# Nanobody variants against a Neopterygii peptidylprolyl isomerase

The starting design is a 115-residue nanobody that sits with its CDR3 in a hydrophobic pocket of a peptidylprolyl isomerase from Neopterygii, while CDR1 and CDR2 rest along the rim. All structures and mutation effects described here are computed predictions, not measurements.

Target sequence: MGVEIETITPGDGRTFPKKGQTCVVHYVGCLTDGRKFDSSRDRDKPFRFKIGKQEVIRGWEEGVVQMSVGQRAKLTCSSDFAYGNKGHPGIIPPNATLVFDVELLGLE

Starting nanobody: QLQLVESGGGLVQAGGSMRLSCAASRNVFFNLAGWHRQAPGKQRELVAKIVFNGPEYADSVKGRFTISRDNTKNTVYLQMNSLKVEDTAVYYCAAFDFLRAKYYWGQGTQVTVSS

In silico complex, binder last:
């Protein structure tokens, strides 16, 4: 339960997000069956959010803070750390585990 | 300060056509963009949405309405053909940000279909 992090490409191992910083990422979000529901890469535009401000689902708040700049990782977010028992009708089923391929491009 | 601004509504006769536009002040149509409507005394209902796997429509509008998106203009459209009196409603543009788990709504635009 929670978020599981599996490194695809290591980061610098020393530059980690601090509360209030803007994380600049690319990501692809899928259901566990592989269906893509979101991708910044398909839009060719990085996603920006402030870490530690609960701007994003909990799996990202707790997962991305553990990534260093340059790291690409698979984040597996249990439903409690995503949309829970509500899901999002027609797209994210109730109690869905979400899988994200996330690359931390930088901090601003 | 995200703003969604609908335009294109108005009065139209049954059988006619109308195109709604929704412009966003910044790039927010990256996951889900959609159109909802609310007729007087009724709950807001989904009309059409675009997800990664393409458009989806309410059964009541299939074959008559077409949703599309122009990512270069941060704009989503709803083409409404063969309009019926029961399509009369305030139409709301919506975007859903999966990572923020947040809906963003426009102010709505009135569509009135007269017979």
């Amino acid at each position: 339960m929670g978020v599981e992090i599996e490194t695809i490409t290591p980061g610098d191992g020393r530059t980690f997000p601090k509360k209030g910083q803007t994380c600049v990422v690319h990501y692809v979000g899928c259901l566990t069956d592989g269906r893509k529901f979101d991708s910044s890469r398909d839009r060719d535009k990085p996603f920006r959010f402030k870490i530690g401000k609960q701007e994003v689902i909990r799996g990202w708040e707790e997962g991305v803070v553990q990534m260093s700049v340059g790291q690409r990782a698979k984040l597996t977010c249990s439903s409690d750390f995503a949309y829970g028992n509500k899901g999002h009708p027609g797209i994210i089923p109730p109690n869905a585990t979400l899988v994200f391929d996330v690359e931390l491009l930088g901090l601003e | 300060q995200l703003q969604l601004v609908e335009s294109g509504g108005g009065l139209v006769q049954a059988g006619g056509s109308m195109r709604l536009s929704c412009a966003a002040s910044r790039n927010v149509f990256f996951n889900l963009a959609g159109w909802h409507r609310q007729a007087p005394g009724k709950q807001r209902e989904l009309v059409a949405k675009i997800v990664f796997n393409g458009p989806e429509y309410a059964d009541s509008v299939k074959g008559r309405f077409t949703i599309s998106r122009d990512n270069t203009k941060n704009t989503v459209y709803l083409q409404m053909n063969s309009l019926k009196v029961e399509d009369t409603a305030v139409y709301y543009c919506a975007a859903f940000d999966f990572l923020r788990a947040k809906y963003y709504w426009g102010q709505g635009t009135q569509v009135t279909v007269s017979s």

Residues are numbered sequentially along each chain, not by an antibody scheme. In CDR3, binder L99 lies among target Y27, F47, V56, W60 and F100, and its backbone hydrogen bonds to that of target I57. Binder F98 lies against target F37, D38, Y83, I91 and I92, while binder R100 forms a salt bridge with target E55. Binder F96, A101 and Y103 gather around target Y83 and H88. From CDR2, F52 covers target K36 to S39 and D42, and binder V51 meets target I91. Each mutant is compared with its parent, the best design up to that point.

1. A101M, in CDR3, is predicted to stabilize the complex. The alanine touches only target Y83, whereas methionine keeps that contact and extends to target I57, which binder L99 now also meets. The longer, flexible side chain probably fills nonpolar space that a methyl group cannot reach. This mutant becomes the parent.

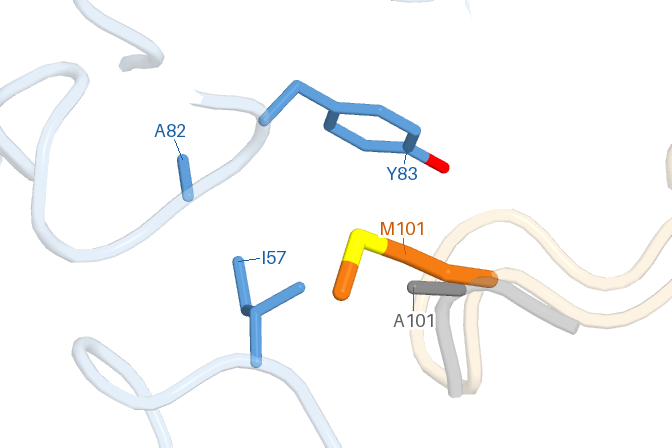
A101M beside target I57, A82 and Y83, with the old side chain in gray, the new one in orange and target residues in blue. Throughout, dashed lines are the polar contacts of just the one model drawn; some don't hold up in repeat predictions, and the text doesn't count them.

2. With F96V/R100E, both in CDR3, predicted affinity is far lower. In the parent, F96 rests on target Y83 and H88, and R100 lies along target F47, hydrogen bonds to the R48 backbone and pairs with E55. The mutant cannot be placed reliably. Glutamate would bring a negative charge toward target E55, a plausible cause, but its effect cannot be separated from that of F96V.

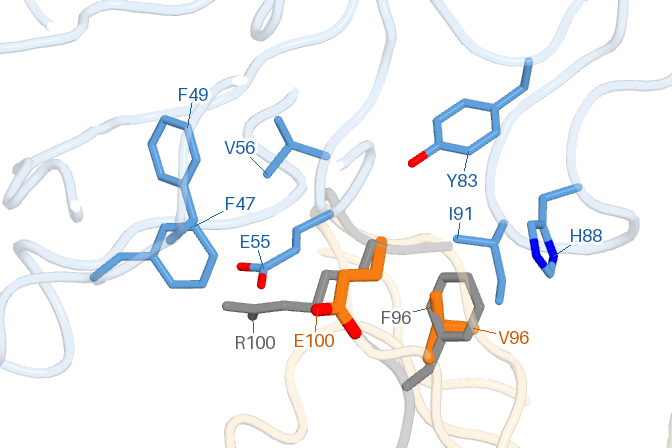
F96V and R100E with target F47, F49, E55, V56, Y83, H88 and I91.

3. M101L is expected to hurt binding badly. The parent's methionine lies against target I57 and Y83, and the leucine mutant has no dependable pose to compare with it. Both residues are hydrophobic, so shape is the likelier problem: the branched leucine may not fit where a slender methionine or a small alanine does.

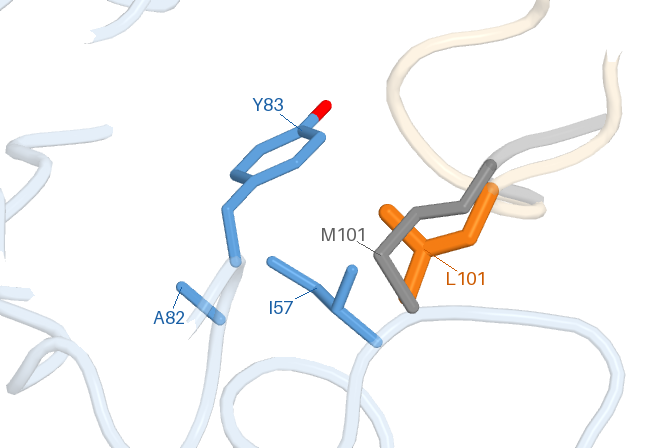
M101L next to target I57, A82 and Y83.

4. V51M/F98M, spanning CDR2 and CDR3, is predicted to destabilize the complex. M51 touches target I91 as the valine does. M98 keeps target F37, I91 and the backbone hydrogen bond to Y83, and trades packing on D38 for Y83 and I92. Nearby, binder R100 loses its salt bridge, F96 leaves target Y83 and L99 leaves target V56. CDR3 seems to settle less well, though either mutation could be responsible.

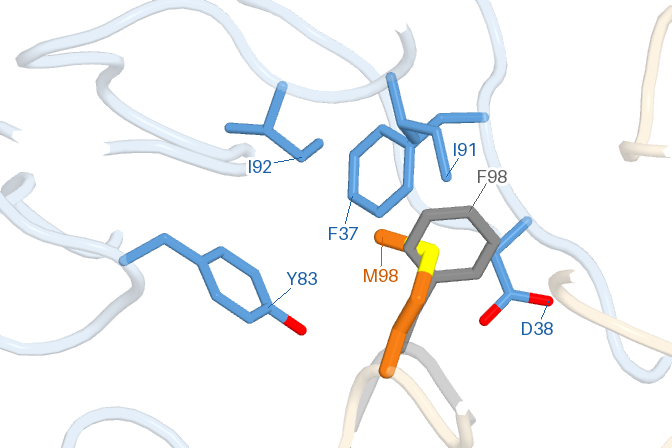
F98M among target F37, D38, Y83, I91 and I92.

5. Predicted affinity is lower for F52D, in CDR2. The parent's ring spreads over target K36, F37, D38 and D42, while the mutant's placement is uncertain. Aspartate would remove that broad surface and put a carboxylate near target D38 and D42, which may outweigh any attraction to K36.

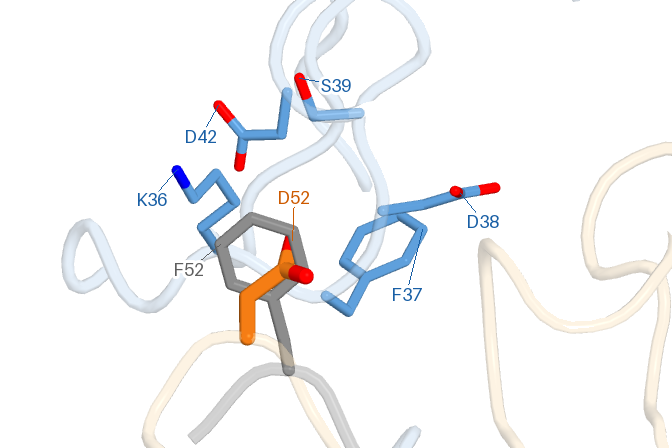
F52D alongside target K36, F37, D38, S39 and D42.

6. M101D leaves predicted affinity about the same. Aspartate stays against target Y83, gives up I57 and gains a hydrogen bond to H88. Binder F96 also loses target Y83, and binder L99 loses target V56. The polar bond may offset the lost packing, which suggests that leucine's difficulty here is one of fit. The parent keeps M101.

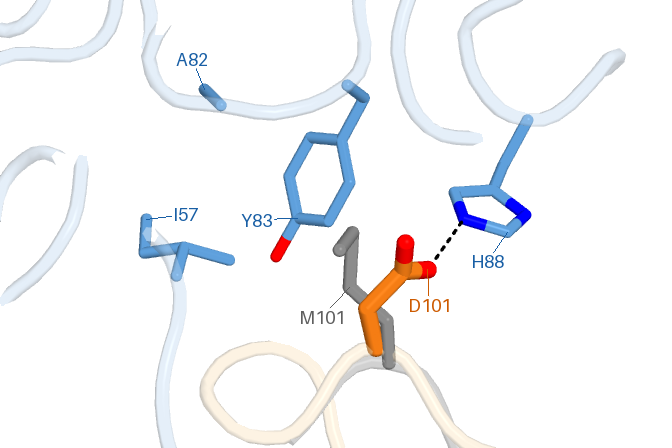
M101D with target I57, A82, Y83 and H88.

7. F98Y, in CDR3, is expected to hurt binding. The phenylalanine sits against target F37, D38 and I91, with a backbone hydrogen bond to Y83. No trustworthy pose emerges for tyrosine. Its only addition is a hydroxyl, which may be crowded or lack a partner in this largely nonpolar spot.

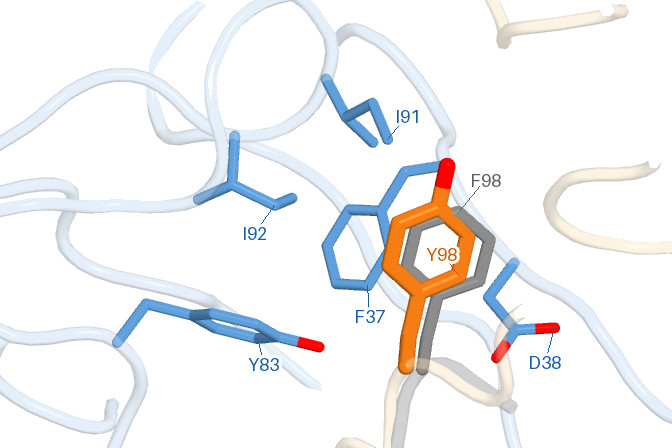
F98Y among target F37, D38, Y83, I91 and I92.

8. F96Y, two residues earlier in CDR3, gives higher predicted affinity. The ring still rests on target Y83 and H88, and the residue now also hydrogen bonds to Y83. Here the added hydroxyl appears to find a partner at no cost in packing, so the same substitution fares differently at nearby positions. The parent now carries F96Y/A101M.

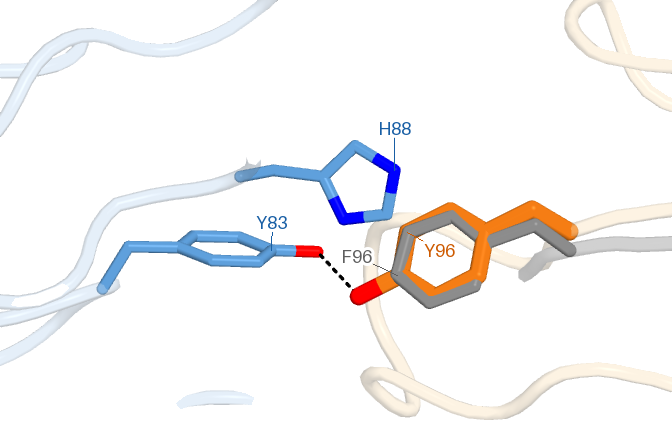
F96Y beside target Y83 and H88.

9. N31K, in CDR1, is predicted to destabilize the complex. The asparagine touches target D38 and hydrogen bonds to target R43. Lysine keeps the D38 contact but replaces the bond with a positive charge close to R43, and binder F52 loses target D42. Exchanging a hydrogen bond for repulsion is the likely cost.

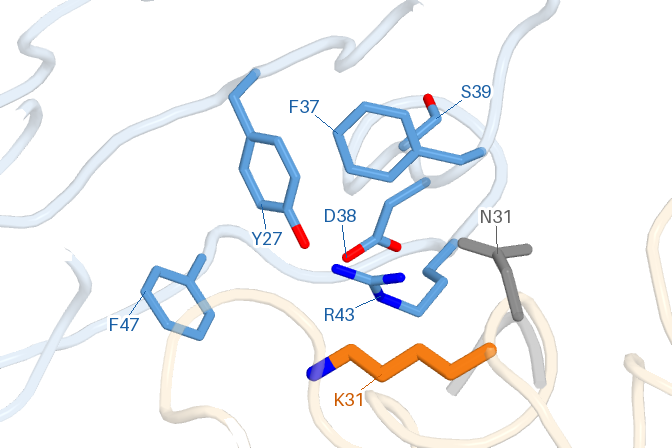
N31K with target Y27, F37, D38, S39, R43 and F47.

10. The CDR3 pair L99I/Y103F lowers predicted affinity. I99 retains most pocket contacts and the backbone bond to target I57, but no longer packs against that residue. F103 touches target Y83 and H88 without tyrosine's hydrogen bond to H88, and binder Y96 loses both its bond and its packing with target Y83. CDR1 contacts shift, and binder K49 gains a hydrogen bond to the target G90 backbone. The lost bonds may explain the result, but neither mutation is tested alone.

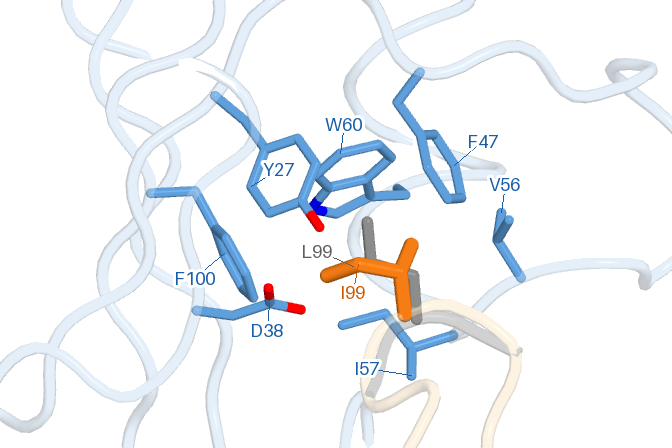
L99I among target Y27, D38, F47, V56, I57, W60 and F100.

11. N27T/R100W is predicted to destabilize the complex severely. Binder N27, in CDR1, only grazes target K45, whereas R100 holds the salt bridge to target E55 and the hydrogen bond to the R48 backbone. The mutant's position on the target is unresolved. Replacing arginine with a bulky, neutral ring is the more plausible cause, although this pair does not isolate it.

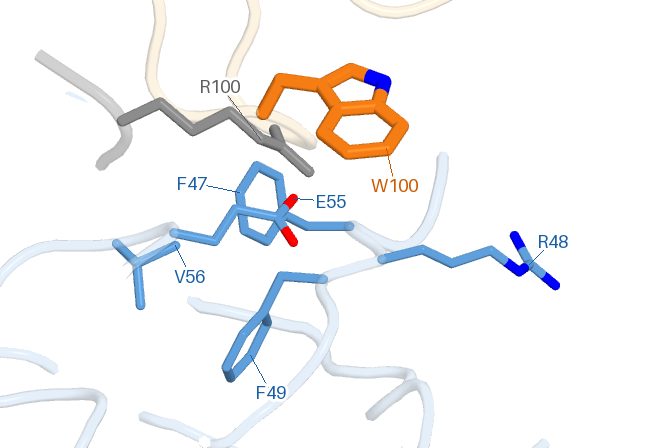
R100W, with the mutant laid onto the parent's pose, near target F47, R48, F49, E55 and V56.

12. For L99A, predicted affinity is lower. Alanine keeps target F47 and W60 and the backbone hydrogen bond with I57, but loses the leucine's packing against target Y27, V56, I57 and F100. In this parent, the short side chain probably leaves the pocket underfilled with nothing to compensate.

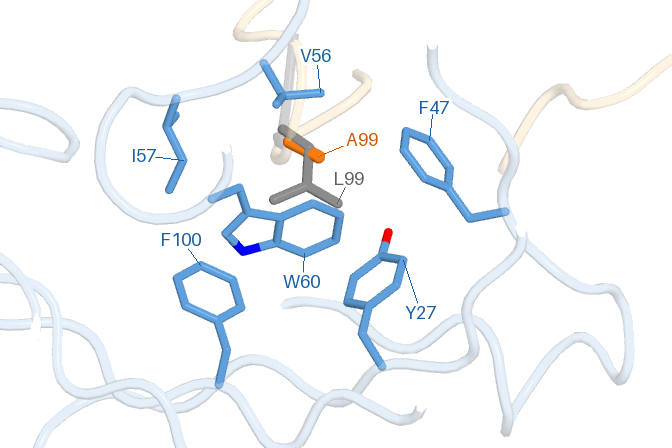
L99A among target Y27, F47, V56, I57, W60 and F100.

13. R100Y is expected to hurt binding greatly. The mutant yields no reliable pose. Tyrosine could in principle lie on target F47 as arginine does, but it has no positive charge to pair with target E55. This single mutation supports the inference that losing R100 also drives the large drops in mutants 2 and 11.

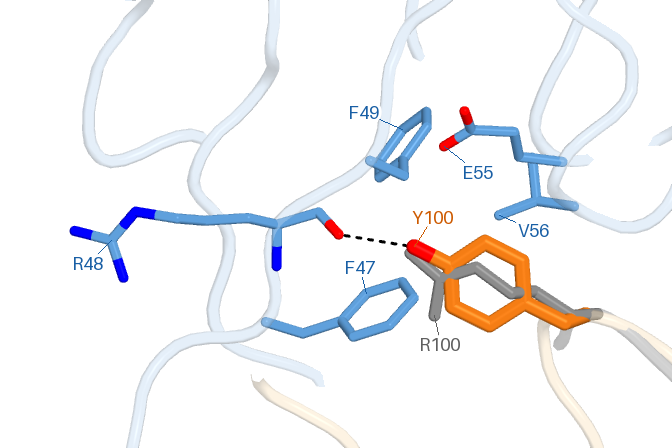
R100Y near target F47, R48, F49, E55 and V56.

14. Y96A makes little difference to predicted affinity. Alanine has no lasting contact with the target, so the tyrosine's hydrogen bond to target Y83 and its packing on Y83 and H88 disappear. Binder N31 and F98 also lose some packing, while binder L99 gains a backbone hydrogen bond to target Y83. That bond may compensate, but the contacts do not fully explain the tolerance. Y96 stays in the parent.

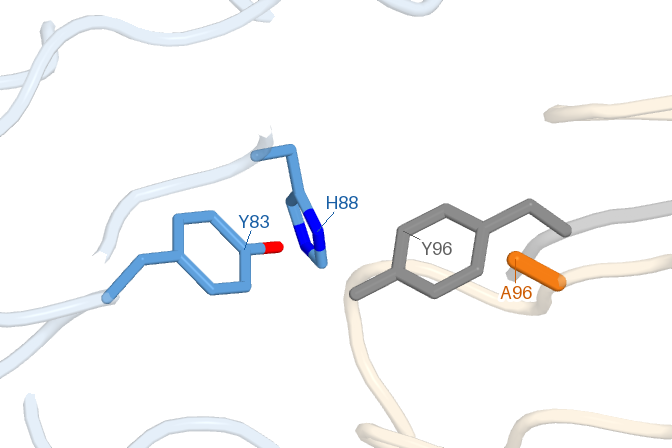
Y96A beside target Y83 and H88.

15. V28E, in CDR1, is expected neither to help nor to hurt. The valine makes no consistent contact in the parent, and glutamate only brushes target P46, F47 and R48. No salt bridge to R48 appears, so the new charge probably stays mostly in solvent. The parent keeps V28.

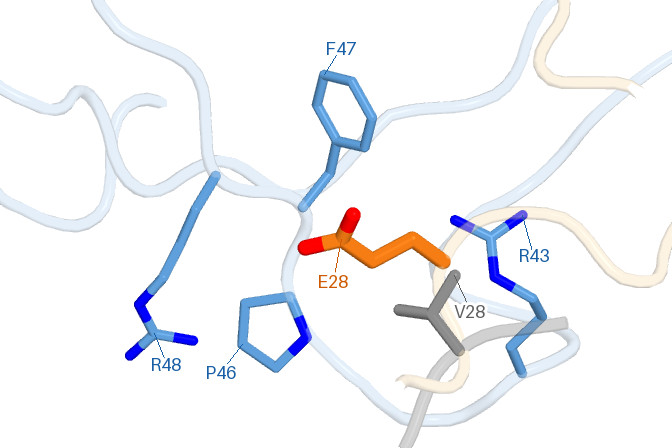
V28E, with the parent laid onto the mutant's pose, near target R43, P46, F47 and R48.

16. V51L/L99A is predicted to stabilize the complex. L51 keeps the valine's contact with target I91 and also reaches target F37. A99 again retains only target F47, W60 and the backbone bond with I57. Binder N31 shifts its packing from target D38 to R43, and binder Y103 loses its hydrogen bond to target H88. Since L99A alone is unfavorable in the same parent, the gain points to V51L, probably through the added packing. Whether L51 would do better still alongside L99 is untested. Both mutations are kept.

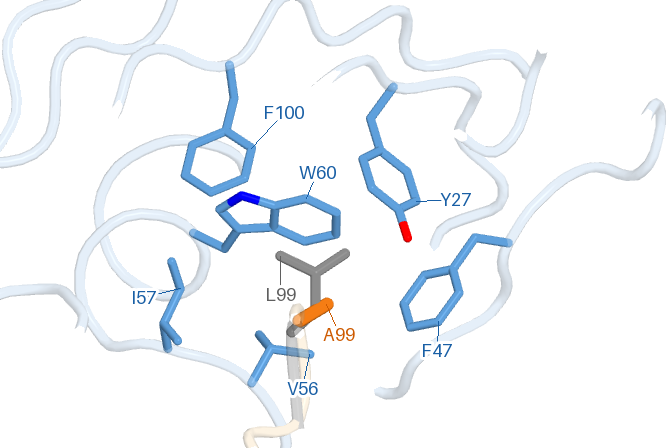
L99A with target Y27, F47, V56, I57, W60 and F100.

The best design overall is mutant 16, which carries V51L/F96Y/L99A/A101M. Its predicted affinity is far higher than that of the starting design, and its interface is modelled with confidence.

Final nanobody: QLQLVESGGGLVQAGGSMRLSCAASRNVFFNLAGWHRQAPGKQRELVAKILFNGPEYADSVKGRFTISRDNTKNTVYLQMNSLKVEDTAVYYCAAYDFARMKYYWGQGTQVTVSS

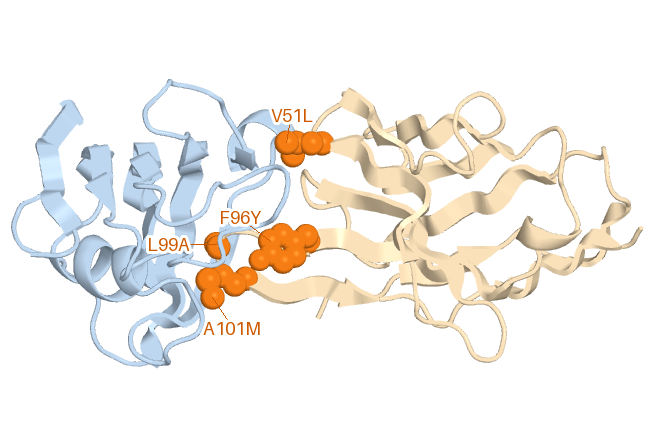
The whole final complex, with the target in pale blue, the binder in pale orange and side chains that differ from the start as orange spheres.

For this target, the predictions favor a CDR3 held by backbone hydrogen bonds from binder positions 98 and 99 to target Y83 and I57. The clearest side-chain preference is arginine at binder position 100, facing target F47, E55 and the R48 backbone: every mutant that replaces it has far lower predicted affinity. Phenylalanine is favored at binder positions 52 and 98, both against target F37 and D38. Leucine at 51 spans target F37 and I91, and asparagine at 31 offers a neutral hydrogen-bonding partner to target R43.

Other binder positions allow more choice. At 101, methionine reaches target I57 and Y83, and aspartate does about as well with different contacts. At 96, tyrosine is preferred to phenylalanine, yet alanine is comparable, so the ring is not essential. At 99, leucine is preferred to alanine when position 51 is valine, but alanine is accommodated alongside L51. Position 28 accepts either valine or glutamate.

The predictions argue against leucine at 101, tyrosine at 98, aspartate at 52 near the target's acidic residues, and lysine at 31 near target R43. V51M/F98M and L99I/Y103F are disfavored as pairs, with their individual mutations unresolved.